Student: The target is the copper chaperone PCu(A)C from Pseudomonadota: MLRTLFLATAICLAAMTANAHDYKLGELTIQHPWARASAGMAGAGGAFFTIVNGGASDKLLKAEADVSKVVELHTHIKDGEVMRMRQVPDIDVAGGTETKLQPGGLHVMLIGLKAPLKEGQVFPLTLTFEKAGSVTVEVQVQGVASSQPSHGPAVQDKKQEMQHKGH

The starting nanobody is: QVQLVETGGGLVQAGGSLRLSCATSGFILSENDSGWYRQAPGKERELVASIFSDGRTYYADSVKGRFTISRDNAKNTISLEMNSLKPDDTAVYYCNILRLKRGFEENWGQGTQVTVSS

Structure prediction before any mutation:
Amino acid sequence: MLRTLFLATAICLAAMTANAHDYKLGELTIQHPWARASAGMAGAGGAFFTIVNGGASDKLLKAEADVSKVVELHTHIKDGEVMRMRQVPDIDVAGGTETKLQPGGLHVMLIGLKAPLKEGQVFPLTLTFEKAGSVTVEVQVQGVASSQPSHGPAVQDKKQEMQHKGH
Amino acid sequence: QVQLVETGGGLVQAGGSLRLSCATSGFILSENDSGWYRQAPGKERELVASIFSDGRTYYADSVKGRFTISRDNAKNTISLEMNSLKPDDTAVYYCNILRLKRGFEENWGQGTQVTVSS
């Protein structure tokens, strides 16, 4: 216990070697967990990541985080001509595939944030899978209105333009 | 363009009632999560109540049984019925819409003051 704590402290510098963005749980790999920084008044947020499944099919059953009062798994669905966000009880993680949680798709919804999410903040998110069990990942809070890992360093400006101009 | 405008705030005696209304335009309310937040002086803004796109609701413990959130998709309004008001309910109340199909963006009104006197 005490030796493990000291080793974990020493490994903080080793974790800076950029291997901390992938998290293994059995045959699952959770890649690049991130969230957007809050813009001004912030009531909600989203967390995103990729699940690479090298094994049998599984399901993500729930996500837990202390940064908000409610944490849910959500997806967009097309219902006729209307796009709706809907809470889902789980997310299928098909064997031998990647499952992406990303803006405009599957995501972890953080509702009733206890404080704004600030760029550079890191917070733990615990993911529970039906077969593989649970893993805690560190979510990296990134720039306001960023779509990480988006294409190019001018993404923030393009996002701001799109929001300002509508569609 | 999108717009949210809160009305219905004011001064009320403890034990009284108020109904807040948020007039919205440029949203399809059934596609988005909506809510009411409040901020008292010197405190962080807190979630008071939510109504999600699928119609589920959430209430902060401090307001359960006293406040009711509702949504009228045809009138493009989000309402908060506040009963049994207490001095601790004094705050600026903000309407909020979480617009999910635009890459997760929050949209806020300007707020309306609620003051509960003893």

Where do they meet?

Tutor: Numbering each chain sequentially, the nanobody's framework and CDR3 cover the target's Met41 to Gly46 and nearby Met85, Met109 and Ile111. CDR2 reaches target Lys69, Val70 and Glu72. Every structure and binding effect here is a computed prediction, not a measurement.

Student: What happens if the binder's CDR3 takes arginine 102 to glutamine and glycine 103 to tryptophan?

Tutor: Predicted binding is weaker. Arg102 has no stable contact, and Gly103 only grazes target Arg36 and Pro103. The variant finds no reliable pose; either mutation could be responsible.

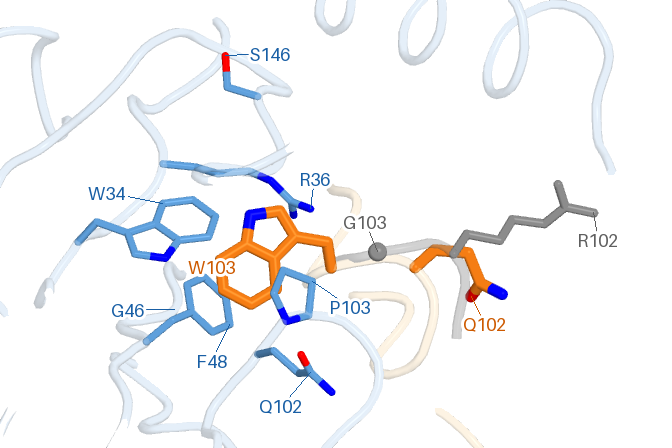
Gln102 and Trp103 on the baseline pose near target Arg36 and Pro103, with old side chains gray, new ones orange and target residues blue. In every panel, a dashed line is a polar contact in that particular model; only those that persist from model to model count as bonds in the text.

Student: And arginine 102 to glycine alone?

Tutor: That is predicted to be harmful, and the pose becomes uncertain. Arg102 has no lasting partner to lose, so contacts don't explain it.

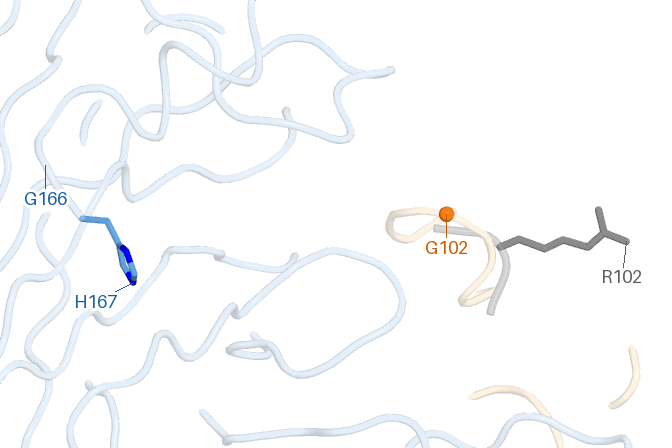
Arginine 102 to glycine, with target Gly166 and His167.

Student: Suppose arginine 102 to glycine comes with asparagine 32 to aspartate in CDR1 and tyrosine 58 to tryptophan in CDR2?

Tutor: Predicted binding is much stronger, making this the baseline. Positions 32 and 102 have no steady contacts before or after. Trp58 lies against target Lys69 and Val70, as tyrosine does, and its larger ring may cover them better.

The pose also shifts. Binder Glu31 gains a salt bridge to target Arg84, and binder Lys101 meets target Val82, though it nears Arg84's like charge. Binder Phe52 leaves target Ile111. No single mutation can take the credit.

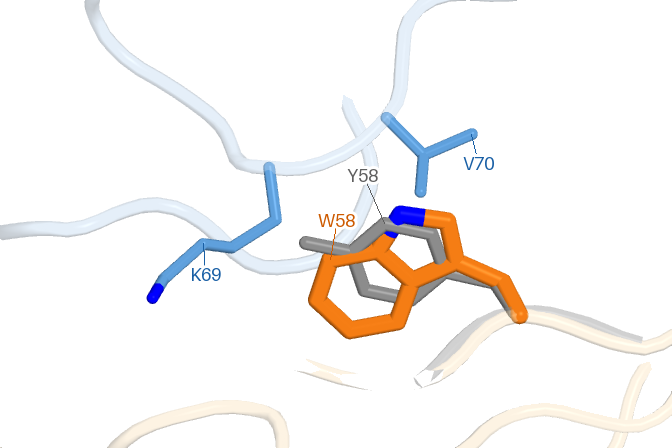
Tyrosine 58 to tryptophan by target Lys69 and Val70, with the old binder laid onto the new pose.

Student: What about arginine 56 to aspartate in CDR2?

Tutor: It is predicted to be very harmful. Arg56 forms a salt bridge with target Glu72. Aspartate would put a negative charge near that acid, which may be why no dependable pose emerges.

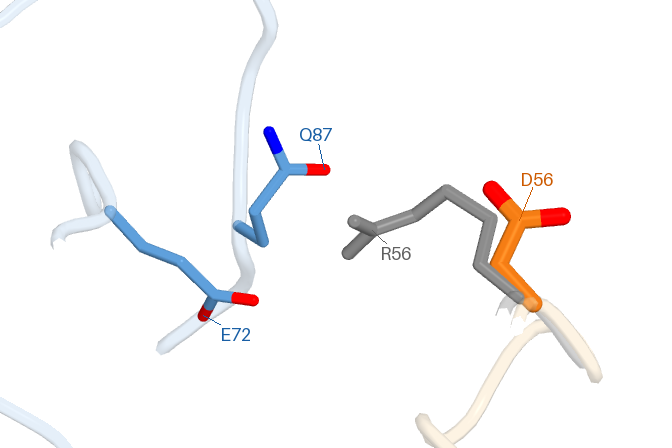
Arginine 56 to aspartate on the baseline pose, with target Glu72 and Gln87.

Student: How about glutamate 31 to isoleucine, arginine 56 to lysine and phenylalanine 104 to tyrosine?

Tutor: Predicted binding is far weaker, and the placement is unresolved. Isoleucine cannot keep Glu31's salt bridge to target Arg84. Lysine stays positive but may reach target Glu72 less well. Tyrosine adds a hydroxyl where CDR3's Phe104 rests on target Gly45 and Met109. Any of these might contribute.

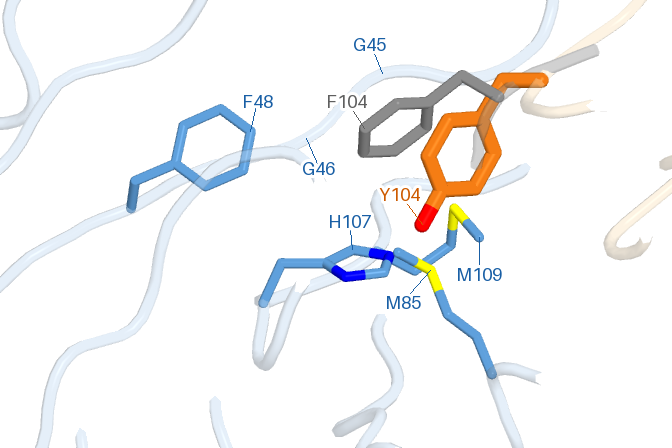
Phenylalanine 104 to tyrosine on the baseline pose, near target Gly45, Met85 and Met109.

Student: And phenylalanine 104 to methionine?

Tutor: This is predicted to be helpful, and becomes the baseline. Met104 keeps the contacts with target Gly45 and Met109 and adds Ala44 and Met85. A flexible, nonpolar chain probably molds to this methionine-rich patch better than a rigid ring.

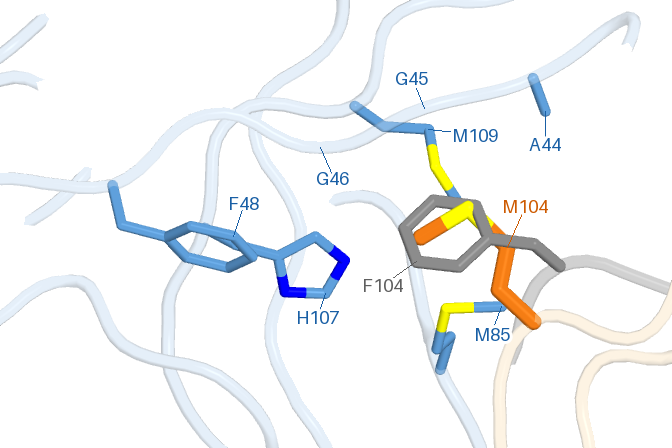
Phenylalanine 104 to methionine among target Ala44, Gly45, Met85 and Met109.

Student: What do leucine 98 to valine and glycine 102 to phenylalanine do in CDR3?

Tutor: They leave predicted binding much weaker. Leu98 sits against target Ala44 and Met109, which the shorter valine may not reach. Gly102 now makes a backbone hydrogen bond with target Met83, and a bulky residue could disturb that geometry. With no trustworthy pose and both changed together, these remain guesses.

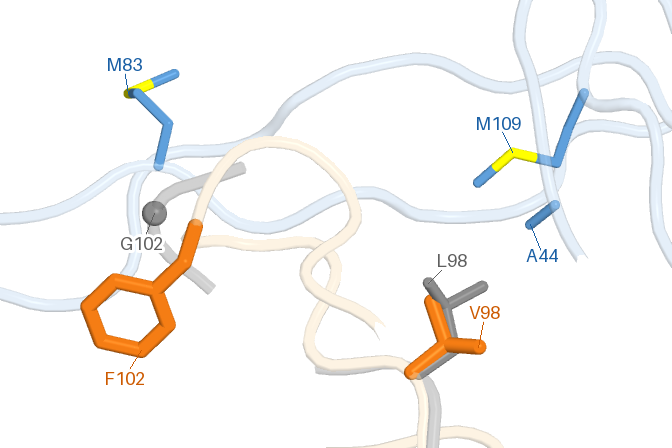
Val98 and Phe102 on the baseline pose, with target Ala44, Met83 and Met109.

Student: What about glutamate 31 to aspartate with asparagine 107 to aspartate in CDR3?

Tutor: Predicted binding is stronger, and both carry into the baseline. Glu31 bridges to target Arg84 but also lies near the like charge of target Asp79. The pose shifts, and the shorter Asp31 has no steady contact. Neither does position 107, before or after. Relief of repulsion might outweigh the lost bridge, but the two mutations aren't separated.

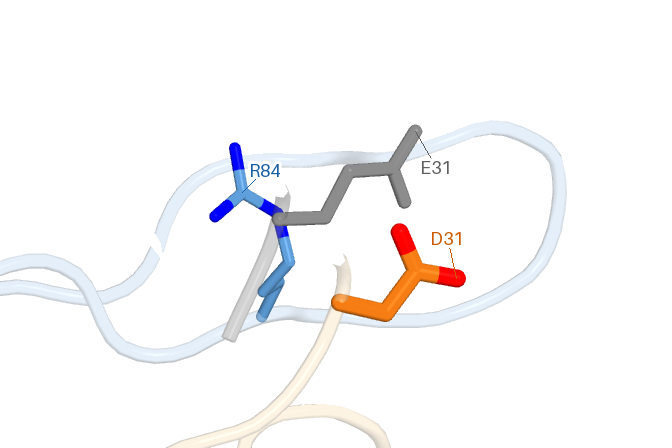
Glutamate 31 to aspartate, with target Arg84.

Student: And leucine 100 to isoleucine with aspartate 107 to leucine?

Tutor: The pair is predicted to be strongly harmful, with no settled pose. CDR3's Leu100 lies against target Arg84 and Met85, and its backbone hydrogen-bonds with Met85's. Isoleucine branches closer to the backbone and might strain that fit. Asp107 has no stable partner, but losing its charge could matter too.

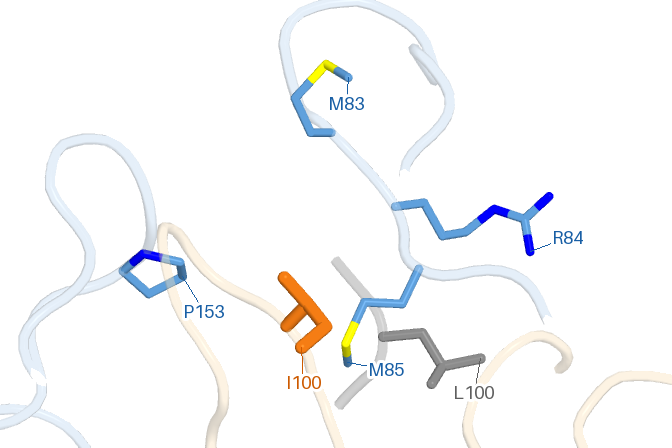
Leucine 100 to isoleucine on the baseline pose, with target Arg84 and Met85.

Student: How does glutamate 105 to aspartate fare?

Tutor: It is predicted to be harmless, with no clear gain, so the baseline stays. This CDR3 residue trades a faint touch on target Pro153 for contact with Pro149. It keeps its charge and seems peripheral.

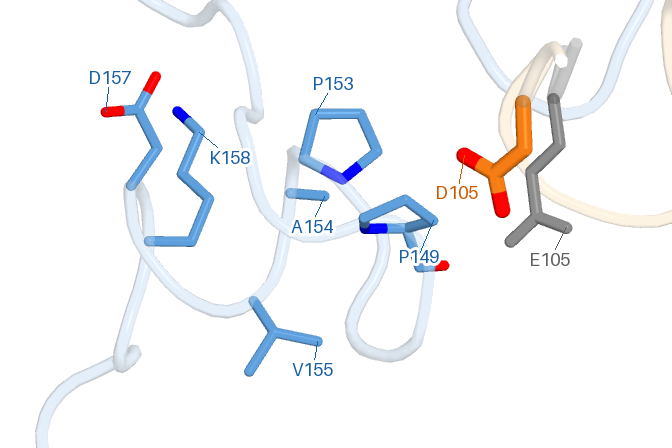
Glutamate 105 to aspartate near target Pro149 and Pro153.

Student: What of leucine 100 to arginine, methionine 104 to phenylalanine and glutamate 105 to proline?

Tutor: Predicted binding is far weaker, and the pose is in doubt. Arginine brings positive charge toward target Arg84. Phenylalanine undoes the favorable methionine, which now touches target Gly45, Gly46, Met85 and Met109. Proline constrains the backbone next door. Their shares can't be told apart.

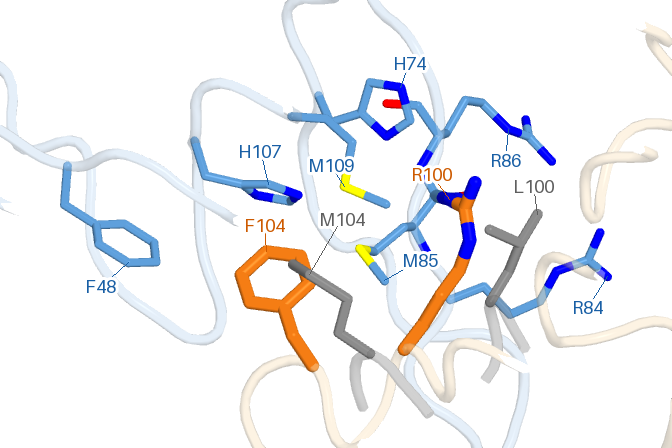
Arg100 and Phe104, with target Arg84, Met85 and Met109.

Student: And glutamate 106 to asparagine in CDR3?

Tutor: That is predicted to be very harmful. Glu106 lies along target Ala42 to Ala44 and hydrogen-bonds to the backbone of Gly43 and Ala44. The shorter, neutral asparagine keeps only the Ala44 bond.

The pose moves, costing binder Lys101 its salt bridge to target Asp79 and binder Gly102 its bond to target Met83. New contacts, binder Met104 with target His107 and binder Trp108 with target Ala42, apparently don't compensate.

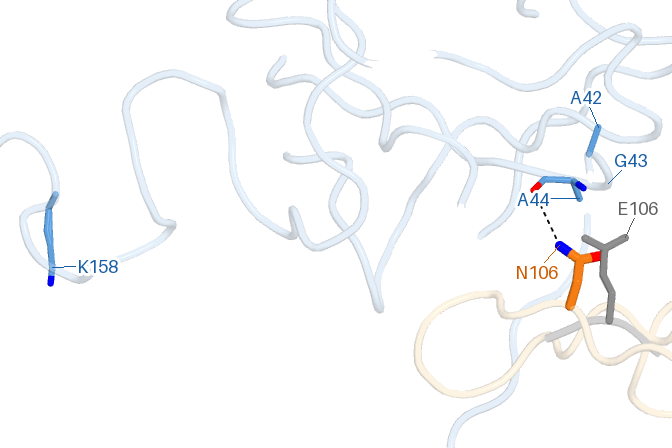
Glutamate 106 to asparagine beside target Ala42, Gly43 and Ala44.

Student: What about leucine 100 to methionine?

Tutor: Predicted binding is essentially unchanged, and the baseline keeps leucine. Met100 loses contact with target Arg84 but retains both the packing and the backbone bond with Met85, which may be the more important partner.

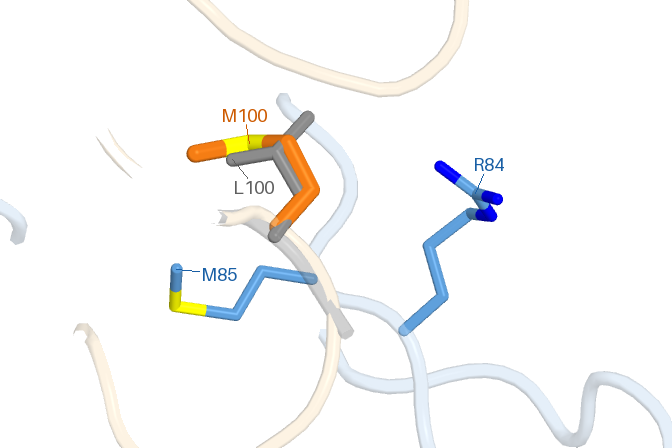
Leucine 100 to methionine, with target Arg84 and Met85.

Student: And glutamate 106 to glutamine?

Tutor: Predicted binding is much weaker, with no convincing pose. Glutamine has glutamate's reach, so length alone isn't enough. Since both amides do poorly, the charged carboxylate is probably what suits the backbone NH groups of target Gly43 and Ala44.

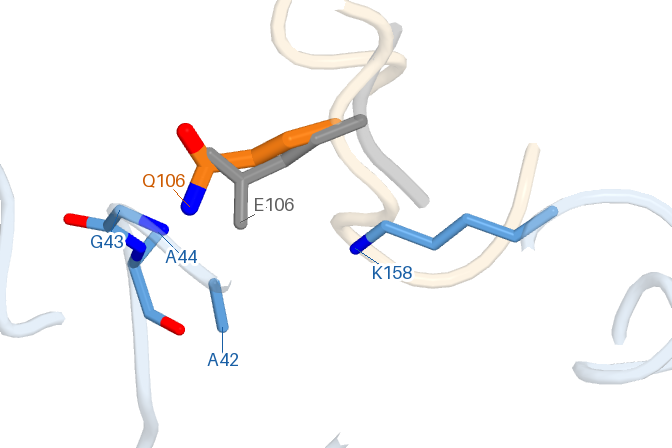
Glutamate 106 to glutamine on the baseline pose, by target Gly43 and Ala44.

Student: How about leucine 100 to glutamine with aspartate 107 to asparagine?

Tutor: Together they are predicted to be severely harmful, and the binder has no clear placement. Glutamine puts a polar group where leucine meets target Met85. Asparagine reverses an earlier mutation at a position without steady contacts. Either could matter.

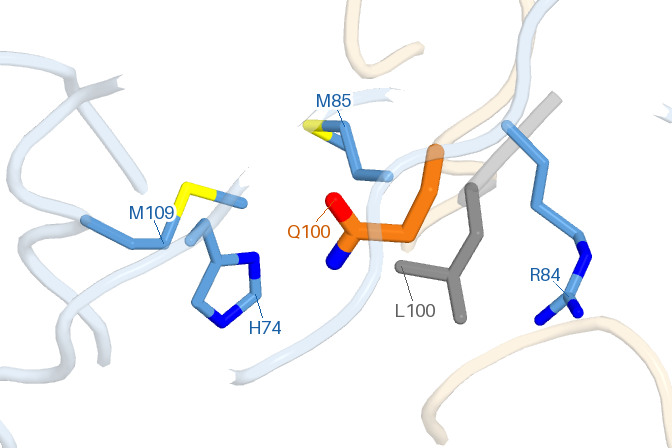
Leucine 100 to glutamine on the baseline pose, near target Arg84, Met85 and Met109.

Student: Which design comes out best, and what does this target want?

Tutor: The baseline carrying Asp31, Asp32, Trp58, Gly102, Met104 and Asp107 has far stronger predicted binding than the start, and a confidently modelled interface: QVQLVETGGGLVQAGGSLRLSCATSGFILSDDDSGWYRQAPGKERELVASIFSDGRTWYADSVKGRFTISRDNAKNTISLEMNSLKPDDTAVYYCNILRLKGGMEEDWGQGTQVTVSS

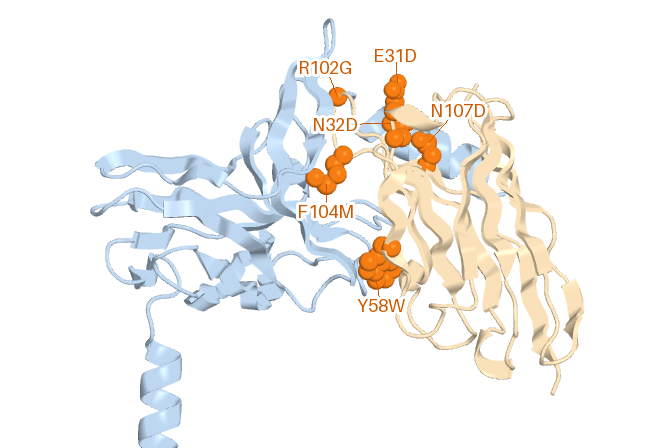
The final complex, target pale blue and binder pale orange, with side chains that differ from the start as orange spheres.

Tutor: The predictions favor a binder with glutamate at 106 for the target's Gly43 and Ala44 backbone, and arginine at 56 for its Glu72. Around target Met85 and Met109, they favor nonpolar chains: methionine at 104, leucine or methionine at 100, and probably leucine at 98.

Binder Trp58 covers target Lys69 and Val70, while binder Lys101 and Gly102 engage target Asp79 and Met83, though none is shown to help alone. Framework Tyr37, Arg45 and Trp108, never varied, hold the target's Met41 to Gly43 backbone.

The clearest things to avoid are an acid at 56, an amide at 106 and phenylalanine in place of Met104. Polar or beta-branched residues at 100, valine at 98 and bulk at 102 are suspect too, but appear only alongside other mutations.